# Reading a nanobody interface, one substitution at a time

The target is a bacterial HTH marR-type domain-containing protein; proteins of this family typically bind DNA and regulate transcription. The binder is a nanobody, numbered sequentially along the chain shown, not by an antibody scheme. Structures and outcomes here are computed: each outcome is a forecast of how binding shifts, and nobody has measured it.

Target sequence: MAKRKKEIQVGVRNEKDIRREVIAAWKAAERGESPKRPVERIYFTDVATLLKTLTNRRYDLLHSLRHKGPMSARALSQLLERDYKNVHTDVKALLQIGLIETDKDGRFYVPWDRISTEIELAA

Starting nanobody: QVQLQESGGGLVQAGGSLRLSCKASGITRRGFTFTWYRQAPGKERELVALIQVFGLPITVDSVKGRFTISRDNVQNTVYLEMNNLKPEDTAVYYCNAYSRAEGGFYWGQGTQVTVSS

## How the starting design sits

In the modelled complex, the binder's CDR2 lies along a target helix: Leu50 and Ile58 pack on Ile18 and Arg19, with Leu50 also on Val22 and Ile58 on Glu15. Phe54 reaches target Ile42 and Ile97, while the Gln52 side chain hydrogen-bonds to the backbone of Tyr43. In CDR3, Arg100 forms a salt bridge with target Glu21, Ala101 meets Glu40, and Tyr98 and Phe105 cover Ala25, with Phe105 also on Trp26 and Ala29. Framework residues Tyr37, Arg45 and Trp107 pack on Trp26 too. In CDR1, Arg29 pairs with target Glu101. This design is the first incumbent, the one each variant must beat.

## p.Leu50Tyr, p.Gln52Trp and p.Arg100Gln

Two substitutions fall in CDR2 and one in CDR3. Leu50 packs on target Ile18, Arg19 and Val22; Gln52 hydrogen-bonds to the backbone of Tyr43; Arg100 pairs with Glu21 and lies against Arg41. Is this triple variant a better binder than the incumbent?

Prediction: No, it is expected to be a poorer binder, and the incumbent stays.

The model finds no reliable placement for the variant, so its new contacts cannot be read. One plausible cost is that glutamine has no positive charge to offer Glu21.

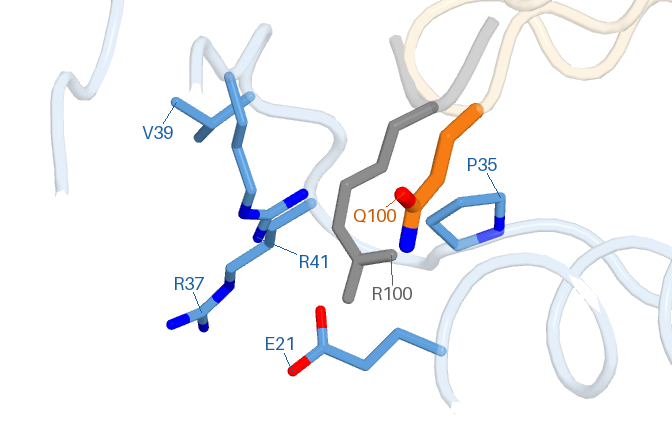
Close-up of p.Arg100Gln near target Glu21, Pro35, Arg37, Val39 and Arg41; the old side chain is gray, the new one orange and the target's residues blue. These views use one predicted model apiece and draw its polar contacts as dashes; the text goes by what most predictions agree on, which may be fewer bonds.

## p.Arg30Thr and p.Ile58Glu

Arg30, in CDR1, only grazes target Glu101. Ile58, in CDR2, packs on Glu15, Ile18 and Arg19. Is this pair a neutral change as far as binding goes?

Prediction: No, it is strongly detrimental, so the incumbent is unchanged.

Again no dependable pose emerges. Glutamate at 58 would bring a negative charge to a spot beside the target's own Glu15, which probably hurts, though the two substitutions are not separated.

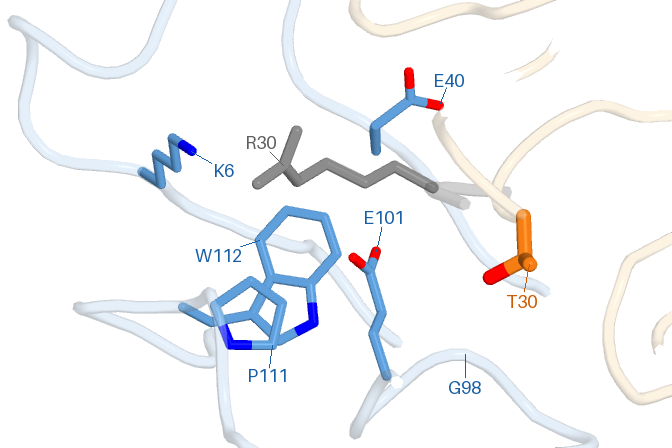
Close-up of p.Arg30Thr, the variant laid onto the earlier design's pose, with target Lys6, Glu40, Gly98, Glu101, Pro111 and Trp112.

## p.Arg29Phe and p.Phe105Asp

Arg29, in CDR1, holds a salt bridge with target Glu101. Phe105, in CDR3, packs on Ala25, Trp26 and Ala29. What is the expected affinity change for this variant?

Prediction: A decrease; the incumbent remains in place.

The variant has no trustworthy pose. One substitution removes a charge and the other an aromatic ring, but without readable contacts the loss cannot be assigned to either.

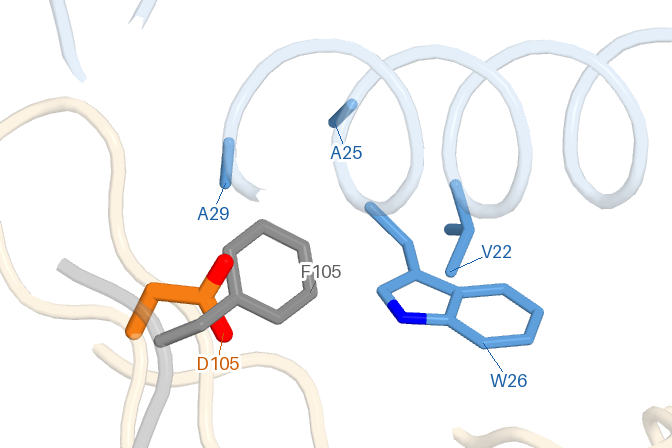
Close-up of p.Phe105Asp, the variant laid onto the earlier design's pose, with target Val22, Ala25, Trp26 and Ala29.

## p.Ile58Val and p.Glu102Thr

Ile58 is back in play, still packed on target Glu15, Ile18 and Arg19. Glu102, in CDR3, makes only marginal contact with Glu40. Is this version a better binder than the incumbent?

Prediction: No, it is modelled as the poorer binder, and neither substitution is kept.

No settled pose is available here either. Valine is smaller than isoleucine and may fill the helix contact less well, but p.Glu102Thr could also contribute.

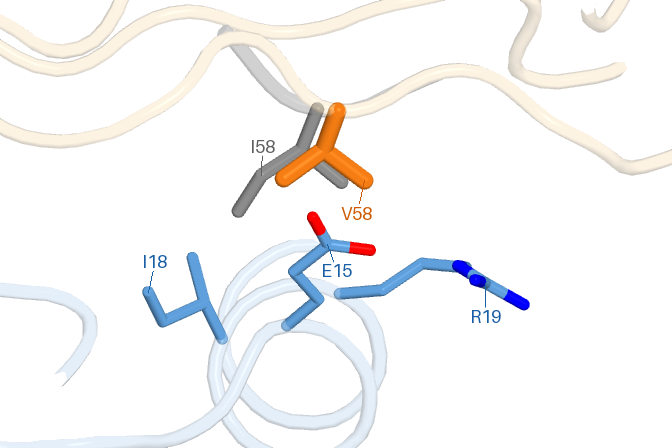
Close-up of p.Ile58Val beside target Glu15, Ile18 and Arg19.

## p.Gly31Arg, p.Leu56Asn and p.Ala101Ser

Gly31, in CDR1, just brushes target Glu40, and Leu56, in CDR2, just brushes Thr45. Ala101, in CDR3, packs on Glu40 and hydrogen-bonds to it through its backbone. Is this triple substitution neutral for binding?

Prediction: No, it is beneficial. All three substitutions carry forward into a new incumbent.

Arg31 now forms a salt bridge with target Glu101 and packs on Glu40 and Trp112, despite lying near the like-charged Lys6. Ser101 keeps the backbone bond and adds a side-chain hydrogen bond to Glu40. Asn56 still touches only lightly, and Arg100 loses its bond to the backbone of Arg37. The added positive charge facing an acidic patch is a likely help, though the three are untested apart.

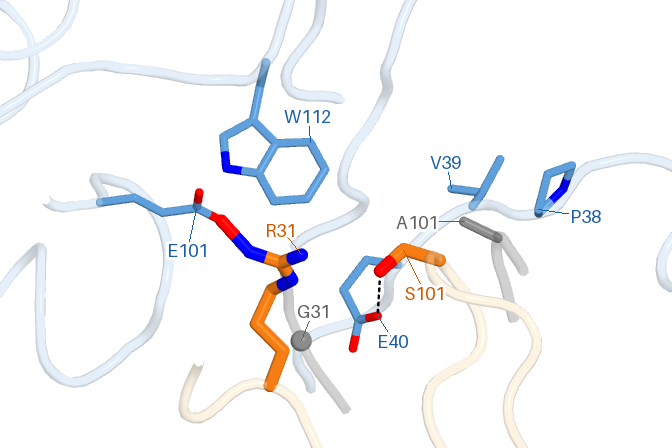
Close-up of p.Ala101Ser and p.Gly31Arg with target Pro38, Val39, Glu40, Glu101 and Trp112.

## p.Phe54Pro, p.Glu102Phe and p.Gly103Thr

Phe54, in CDR2, packs on target Ile42, Tyr43, Phe44 and Ile97. Glu102 and Gly103, neighbours in CDR3, have no lasting contact with the target. What is the expected affinity change?

Prediction: An increase. The incumbent now includes all three substitutions.

Pro54 keeps only a contact with target Gln96, while Thr103 gains Ser34, Pro35 and Pro38. Phe102 still finds no stable partner. Nearby, Gln52 bonds to the backbone of Arg41, Val53 packs on Phe44 and Ile58 reaches Thr45. These new contacts may outweigh what Phe54 gives up, but the contacts do not show which substitution matters most.

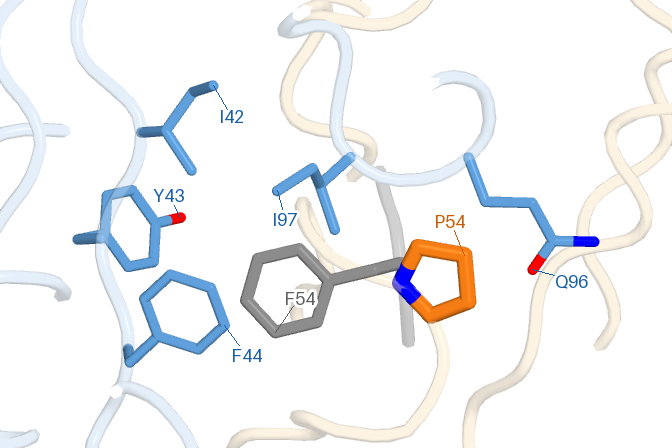
Close-up of p.Phe54Pro with target Ile42, Tyr43, Phe44, Gln96 and Ile97.

## p.Thr33Ile and p.Tyr98Leu

Thr33, in CDR1, scarcely meets target Val22. Tyr98, in CDR3, packs on Ala25. Is this double variant a better binder than the incumbent?

Prediction: Yes, it is computed to be the better binder, and both substitutions are retained.

Leu98 packs on Val22 as well as Ala25, while Ile33 touches no more than Thr33 did. Arg100 now pairs with target Glu40 and bonds to the backbone of Gly98; Arg31 gives up its contacts with Glu40 and Trp112. A nonpolar side chain on a nonpolar patch is a reasonable explanation, but the shift in Arg100 may matter as much.

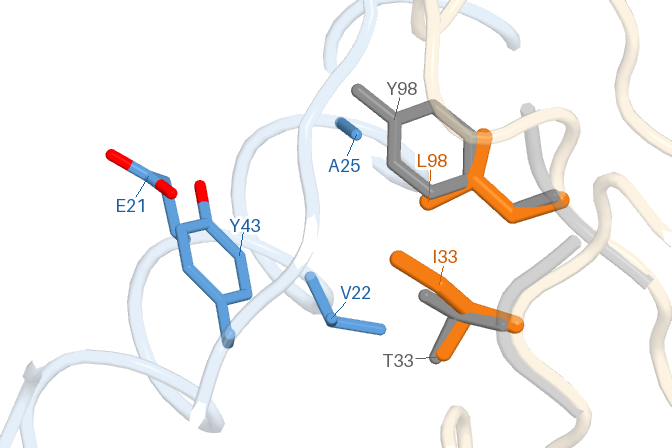
Close-up of p.Tyr98Leu and p.Thr33Ile with target Glu21, Val22, Ala25 and Tyr43.

## p.Arg29Phe, p.Val53Ser and p.Pro54Thr

Arg29 pairs with target Glu101 but also sits near the like-charged Lys6. In CDR2, Val53 packs on Ile97 and Pro54 merely skims Gln96. Is this a neutral change for binding?

Prediction: Yes, roughly neutral. The incumbent keeps its place.

Phe29 has no stable contact and Ser53 touches its surroundings only weakly, but Thr54 packs on Ile97. Gln52 loses its bond to the backbone of Arg41. These losses would suggest a weaker binder, so the contacts do not fully explain the tie.

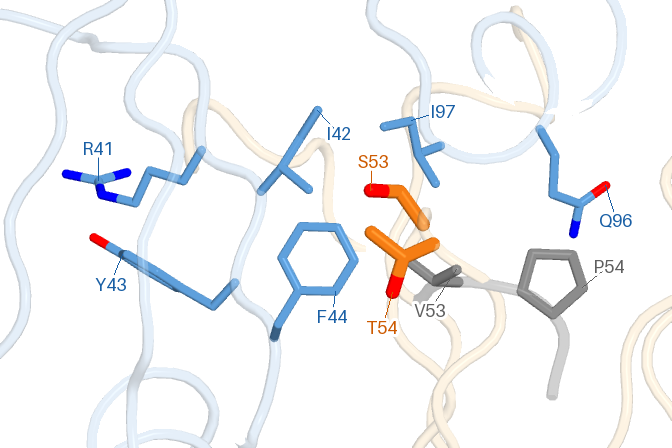
Close-up of p.Val53Ser and p.Pro54Thr, the old binder laid onto the new pose, with target Arg41, Ile42, Tyr43, Phe44, Gln96 and Ile97.

## p.Pro54Asp, p.Asn56Leu and p.Phe105Pro

Pro54 lies lightly against target Gln96. Asn56 now hydrogen-bonds to Thr45, and Phe105 packs on Trp26 and Ala29. What is the expected affinity change for this variant?

Prediction: A large decrease. The incumbent is untouched.

Asp54 makes only glancing contacts, Leu56 packs on Thr45 without the hydrogen bond, and Pro105 retains little beyond a touch on Ala29. Leucine's side chain cannot hydrogen-bond, so the lost polar contact is one likely cost among several.

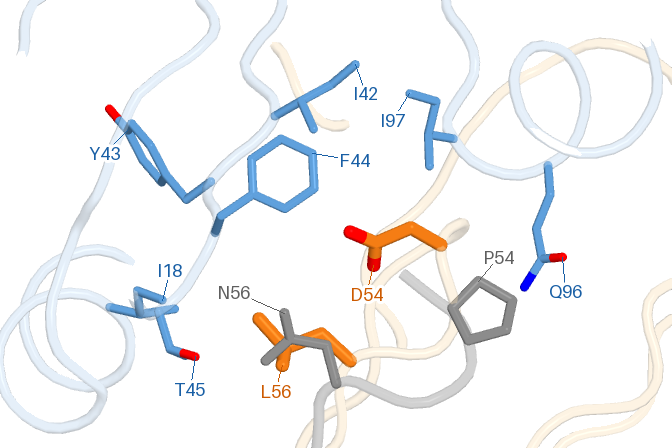
Close-up of p.Asn56Leu and p.Pro54Asp with target Ile18, Ile42, Tyr43, Phe44, Thr45, Gln96 and Ile97.

## p.Gly104Glu and p.Phe105Asp

Gly104, in CDR3, has no lasting target contact. Its neighbour Phe105 packs on target Trp26 and Ala29. Is this version a better binder than the incumbent?

Prediction: No, the two are expected to be on par, and the incumbent stays.

Glu104 finds no partner, and Asp105 only grazes Trp26 and Ala29. Arg29 loses its salt bridge with Glu101, while Arg30 gains Gly98 and Ile33 gains Val22. The contacts do not make clear why losing the aromatic packing costs so little here.

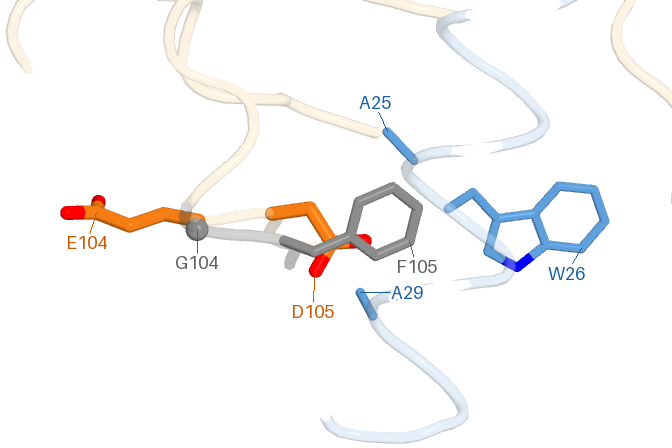
Close-up of p.Phe105Asp and p.Gly104Glu with target Ala25, Trp26 and Ala29.

## p.Arg31Ser, p.Ile33Leu and p.Leu98Trp

Arg31 pairs with target Glu101, Ile33 barely meets Val22, and Leu98 packs on Val22 and Ala25. Is this triple substitution neutral?

Prediction: No, it is strongly detrimental, and none of it is adopted.

Ser31 has no stable contact. Leu33 packs on Val22, and Trp98 shifts to Ala25 and Trp26. Arg100 loses its bond to the backbone of Gly98, and Phe102 its packing on Arg41. Serine carries no charge to answer Glu101, a probable part of the loss, with the bulky Trp98 also a suspect.

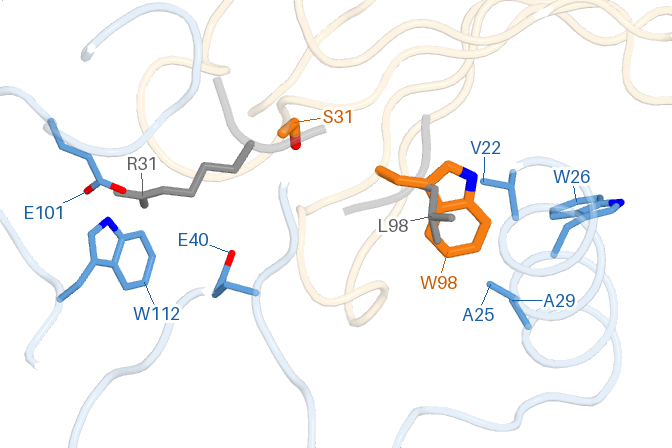
Close-up of p.Leu98Trp and p.Arg31Ser with target Val22, Ala25, Trp26, Ala29, Glu40, Glu101 and Trp112.

## p.Arg31His, p.Ile58Leu and p.Phe105Tyr

Arg31 pairs with target Glu101. Ile58 packs on Glu15, Ile18, Arg19 and Thr45, and Phe105 on Trp26 and Ala29. What is the expected affinity change?

Prediction: None to speak of, so the incumbent continues.

His31 hydrogen-bonds to Glu101, Leu58 keeps all its partners but Arg19, and Tyr105 holds both of its own. Each replacement resembles the original in polarity or size, which probably explains the near tie.

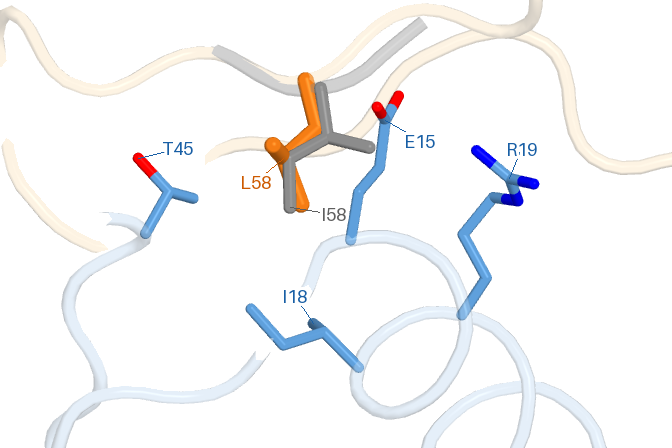
Close-up of p.Ile58Leu with target Glu15, Ile18, Arg19 and Thr45.

## p.Ile33Leu, p.Gln52Phe and p.Arg100Glu

Ile33 touches Val22 faintly. Gln52 bonds to the backbone of target Arg41 and Tyr43. Arg100 pairs with Glu40, packs on Arg41 and Ile42, and bonds to the backbone of Ile97 and Gly98. Is this variant a better binder than the incumbent?

Prediction: No, it is expected to be poorer, and the incumbent holds.

Glu100 now faces the like-charged Glu40, the likeliest source of trouble. Phe52 packs on Arg41, Ile42 and Tyr43 but loses the hydrogen bonds; Leu33 gains Val22, while Leu98 loses both of its contacts.

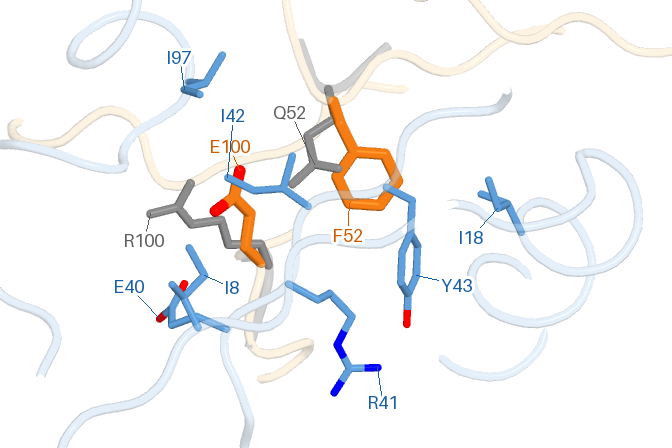
Close-up of p.Arg100Glu and p.Gln52Phe with target Ile8, Ile18, Glu40, Arg41, Ile42, Tyr43 and Ile97.

## p.Ile33Val and p.Arg100Lys

Ile33 makes slight contact with target Val22, and Arg100 holds the same network around Glu40, Arg41 and Ile97. Lysine keeps the positive charge. Is the change neutral?

Prediction: No, it is detrimental, and the incumbent is retained.

Val33 touches Val22 as lightly as before. Lys100 packs on Glu40 without the salt bridge and loses its bond to the backbone of Gly98. Arg31 picks up Glu40, but Arg29 loses Glu101. Charge alone seems insufficient at 100; arginine can form more hydrogen bonds than lysine.

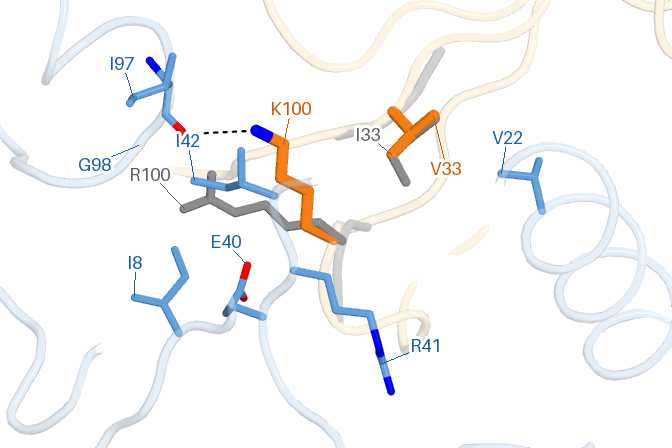
Close-up of p.Arg100Lys and p.Ile33Val with target Ile8, Val22, Glu40, Arg41, Ile42, Ile97 and Gly98.

## p.Arg100Gln, p.Ser101Phe and p.Phe102Gln

Arg100 anchors CDR3 at target Glu40. Ser101 lies loosely among Pro35, Pro38, Val39, Glu40 and Arg41, and Phe102 now packs on Glu21, Ala25 and Arg41. What is the expected affinity change for this trio?

Prediction: A decrease. The incumbent stands.

Gln100 keeps one bond to the backbone of Arg41, Phe101 packs on Pro38 and Glu40, and Gln102 has no stable contact. Thr103 also leaves Pro35 and Pro38. Arg31 turns to Glu40, but the neutral Gln100 cannot replace the lost salt bridge, a likely contributor.

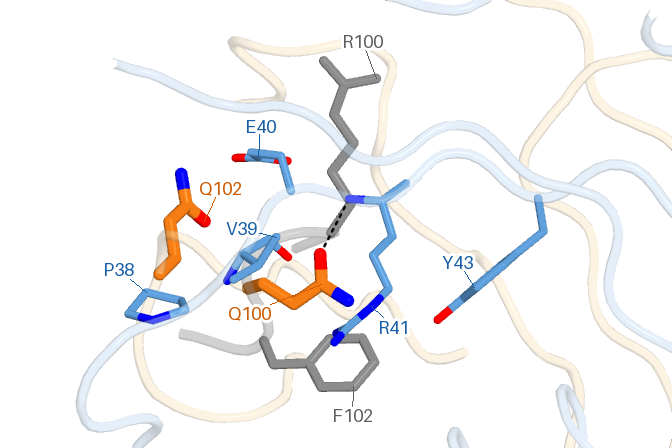
Close-up of p.Arg100Gln and p.Phe102Gln, the old binder laid onto the new pose, with target Pro38, Val39, Glu40, Arg41 and Tyr43.

## p.Arg29Met, p.Gln52Tyr and p.Ser101Ile

Arg29 pairs with target Glu101, Gln52 bonds to the backbone of Arg41 and Tyr43, and Ser101 sits loosely near Glu40. Is this version a better binder than the incumbent?

Prediction: No, it is modelled as poorer, and nothing is carried over.

Met29 has no lasting contact. Tyr52 packs on Ile18, Arg41, Ile42 and Tyr43, and Ile101 on Pro38, Val39 and Glu40. Even so, Arg100 loses its salt bridge with Glu40, which may outweigh the extra packing.

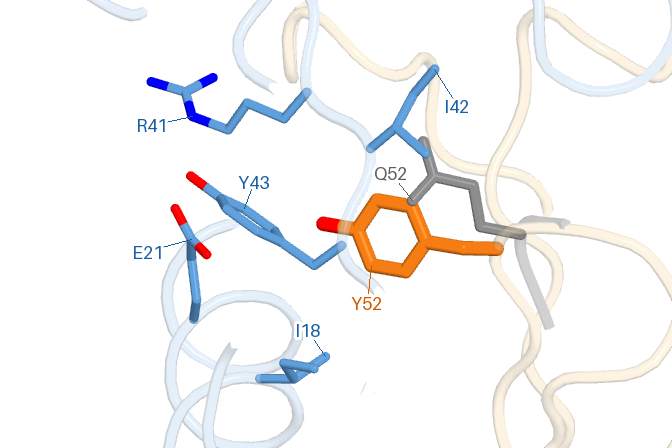
Close-up of p.Gln52Tyr with target Ile18, Glu21, Arg41, Ile42 and Tyr43.

## p.Asn56Ile, p.Ile58Phe and p.Ser101Arg

Asn56 hydrogen-bonds to target Thr45, Ile58 packs on Glu15, Ile18, Arg19 and Thr45, and Ser101 rests lightly near Glu40. Is this a neutral change?

Prediction: No, it is detrimental, and the incumbent persists.

Ile56 moves to Phe44, Phe58 keeps only Glu15 and Arg19, and Arg101 packs on Pro38, Val39 and Glu40. Leu50 also loses Arg19 and Val22. Isoleucine cannot replace asparagine's hydrogen bond, one probable cost among several.

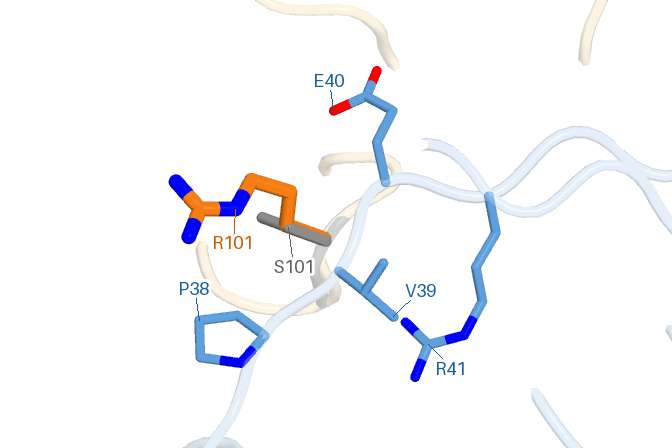
Close-up of p.Ser101Arg with target Pro38, Val39, Glu40 and Arg41.

## p.Val53Ile, p.Pro54Tyr and p.Phe105Leu

Val53 packs on target Ile97, Pro54 only skims Gln96, and Phe105 covers Trp26 and Ala29. What is the expected affinity change?

Prediction: A decrease, leaving the incumbent as it is.

Ile53 and Leu105 keep the old partners. Tyr54 gains plenty: packing on Phe44 and Ile97, and hydrogen bonds with Tyr43 and Gln96. Yet Gln52 loses its bond to the backbone of Arg41, and Asn56 its bond to Thr45. The bulkier side chain at 54 may disturb these polar neighbours.

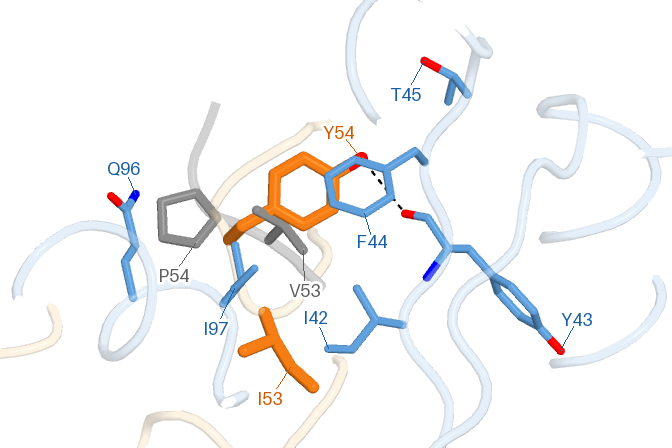
Close-up of p.Pro54Tyr and p.Val53Ile with target Ile42, Tyr43, Phe44, Thr45, Gln96 and Ile97.

## p.Arg29Tyr, p.Pro54Phe and p.Thr103Ser

Arg29 pairs with target Glu101, Pro54 rests lightly on Gln96, and Thr103 packs on Pro35 and Pro38. Is this variant a better binder than the incumbent?

Prediction: No, it is expected to be the poorer binder, and all three substitutions are dropped.

Tyr29 finds no stable contact, and Ser103 merely grazes the two prolines. Phe54 packs on Ile42, Phe44 and Ile97, but Gln52 and Asn56 lose the same polar bonds to Arg41 and Thr45. Bulk at 54 again appears to come at their expense.

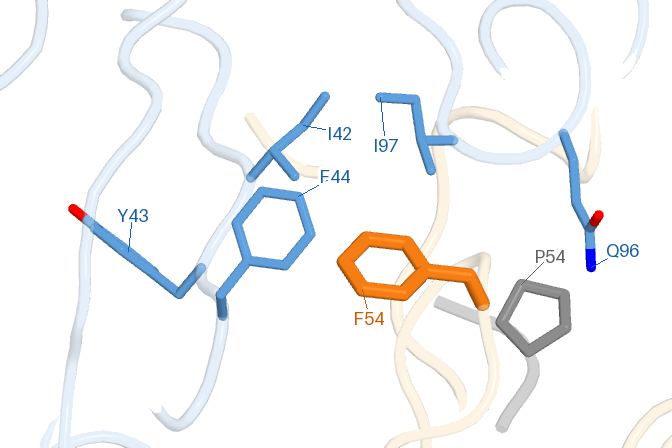
Close-up of p.Pro54Phe with target Ile42, Tyr43, Phe44, Gln96 and Ile97.

## The overall best

The best design is the incumbent set by p.Thr33Ile and p.Tyr98Leu. It also carries p.Gly31Arg, p.Phe54Pro, p.Leu56Asn, p.Ala101Ser, p.Glu102Phe and p.Gly103Thr. It is predicted to bind far better than the starting design, and its modelled interface is a confident one.

Final nanobody: QVQLQESGGGLVQAGGSLRLSCKASGITRRRFIFTWYRQAPGKERELVALIQVPGNPITVDSVKGRFTISRDNVQNTVYLEMNNLKPEDTAVYYCNALSRSFTGFYWGQGTQVTVSS

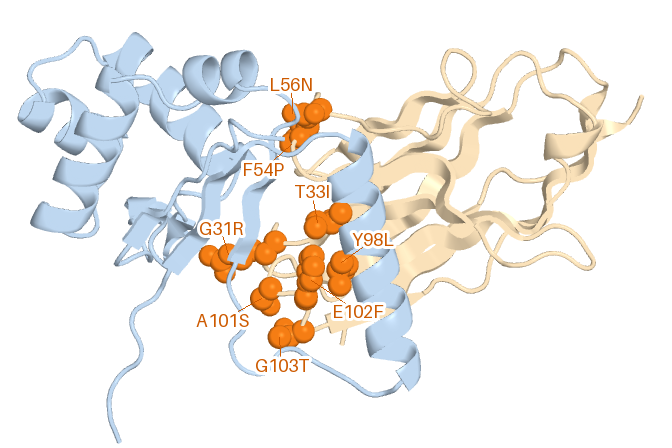
The whole final complex, with the target pale blue, the binder pale orange and the side chains that differ from the start as orange spheres.

## What this target wants from a binder

The predictions favor arginine at binder position 100, set against target Glu40 and the neighbouring strand. Glutamine, glutamate and even lysine there appear only in weaker variants, always with other substitutions. Position 31 favors a side chain that can answer target Glu101: arginine arrives with a gain, histidine holds level, and serine belongs to a much weaker trio. Arg29 offers a similar pairing but looks less critical, since one variant without it ties.

Along the target helix, position 58 favors a nonpolar side chain of isoleucine or leucine size; valine, phenylalanine and especially glutamate come with losses. Leucine suits position 98, over Val22 and Ala25, while tryptophan there accompanies a large loss. Phe105 covers Trp26, yet tyrosine and, in one pairing, aspartate tie with it, so its importance remains uncertain.

Beside the strands, the predictions favor polar side chains that hydrogen-bond: Gln52 to the target backbone and Asn56 to Thr45. Every aromatic tried at 52, and every variant that loses the Asn56 bond, ranks lower. Position 54 favors something small, proline or threonine, over tyrosine, phenylalanine or aspartate. In CDR3, Ser101, Phe102 and Thr103 arrive in improving variants, and their later replacements all accompany losses.

What to avoid, then, is negative charge near Glu15 or Glu40, and bulk that gains packing at the price of neighbouring polar bonds. Because substitutions were always tried together, these are leads for single-substitution tests, not settled rules.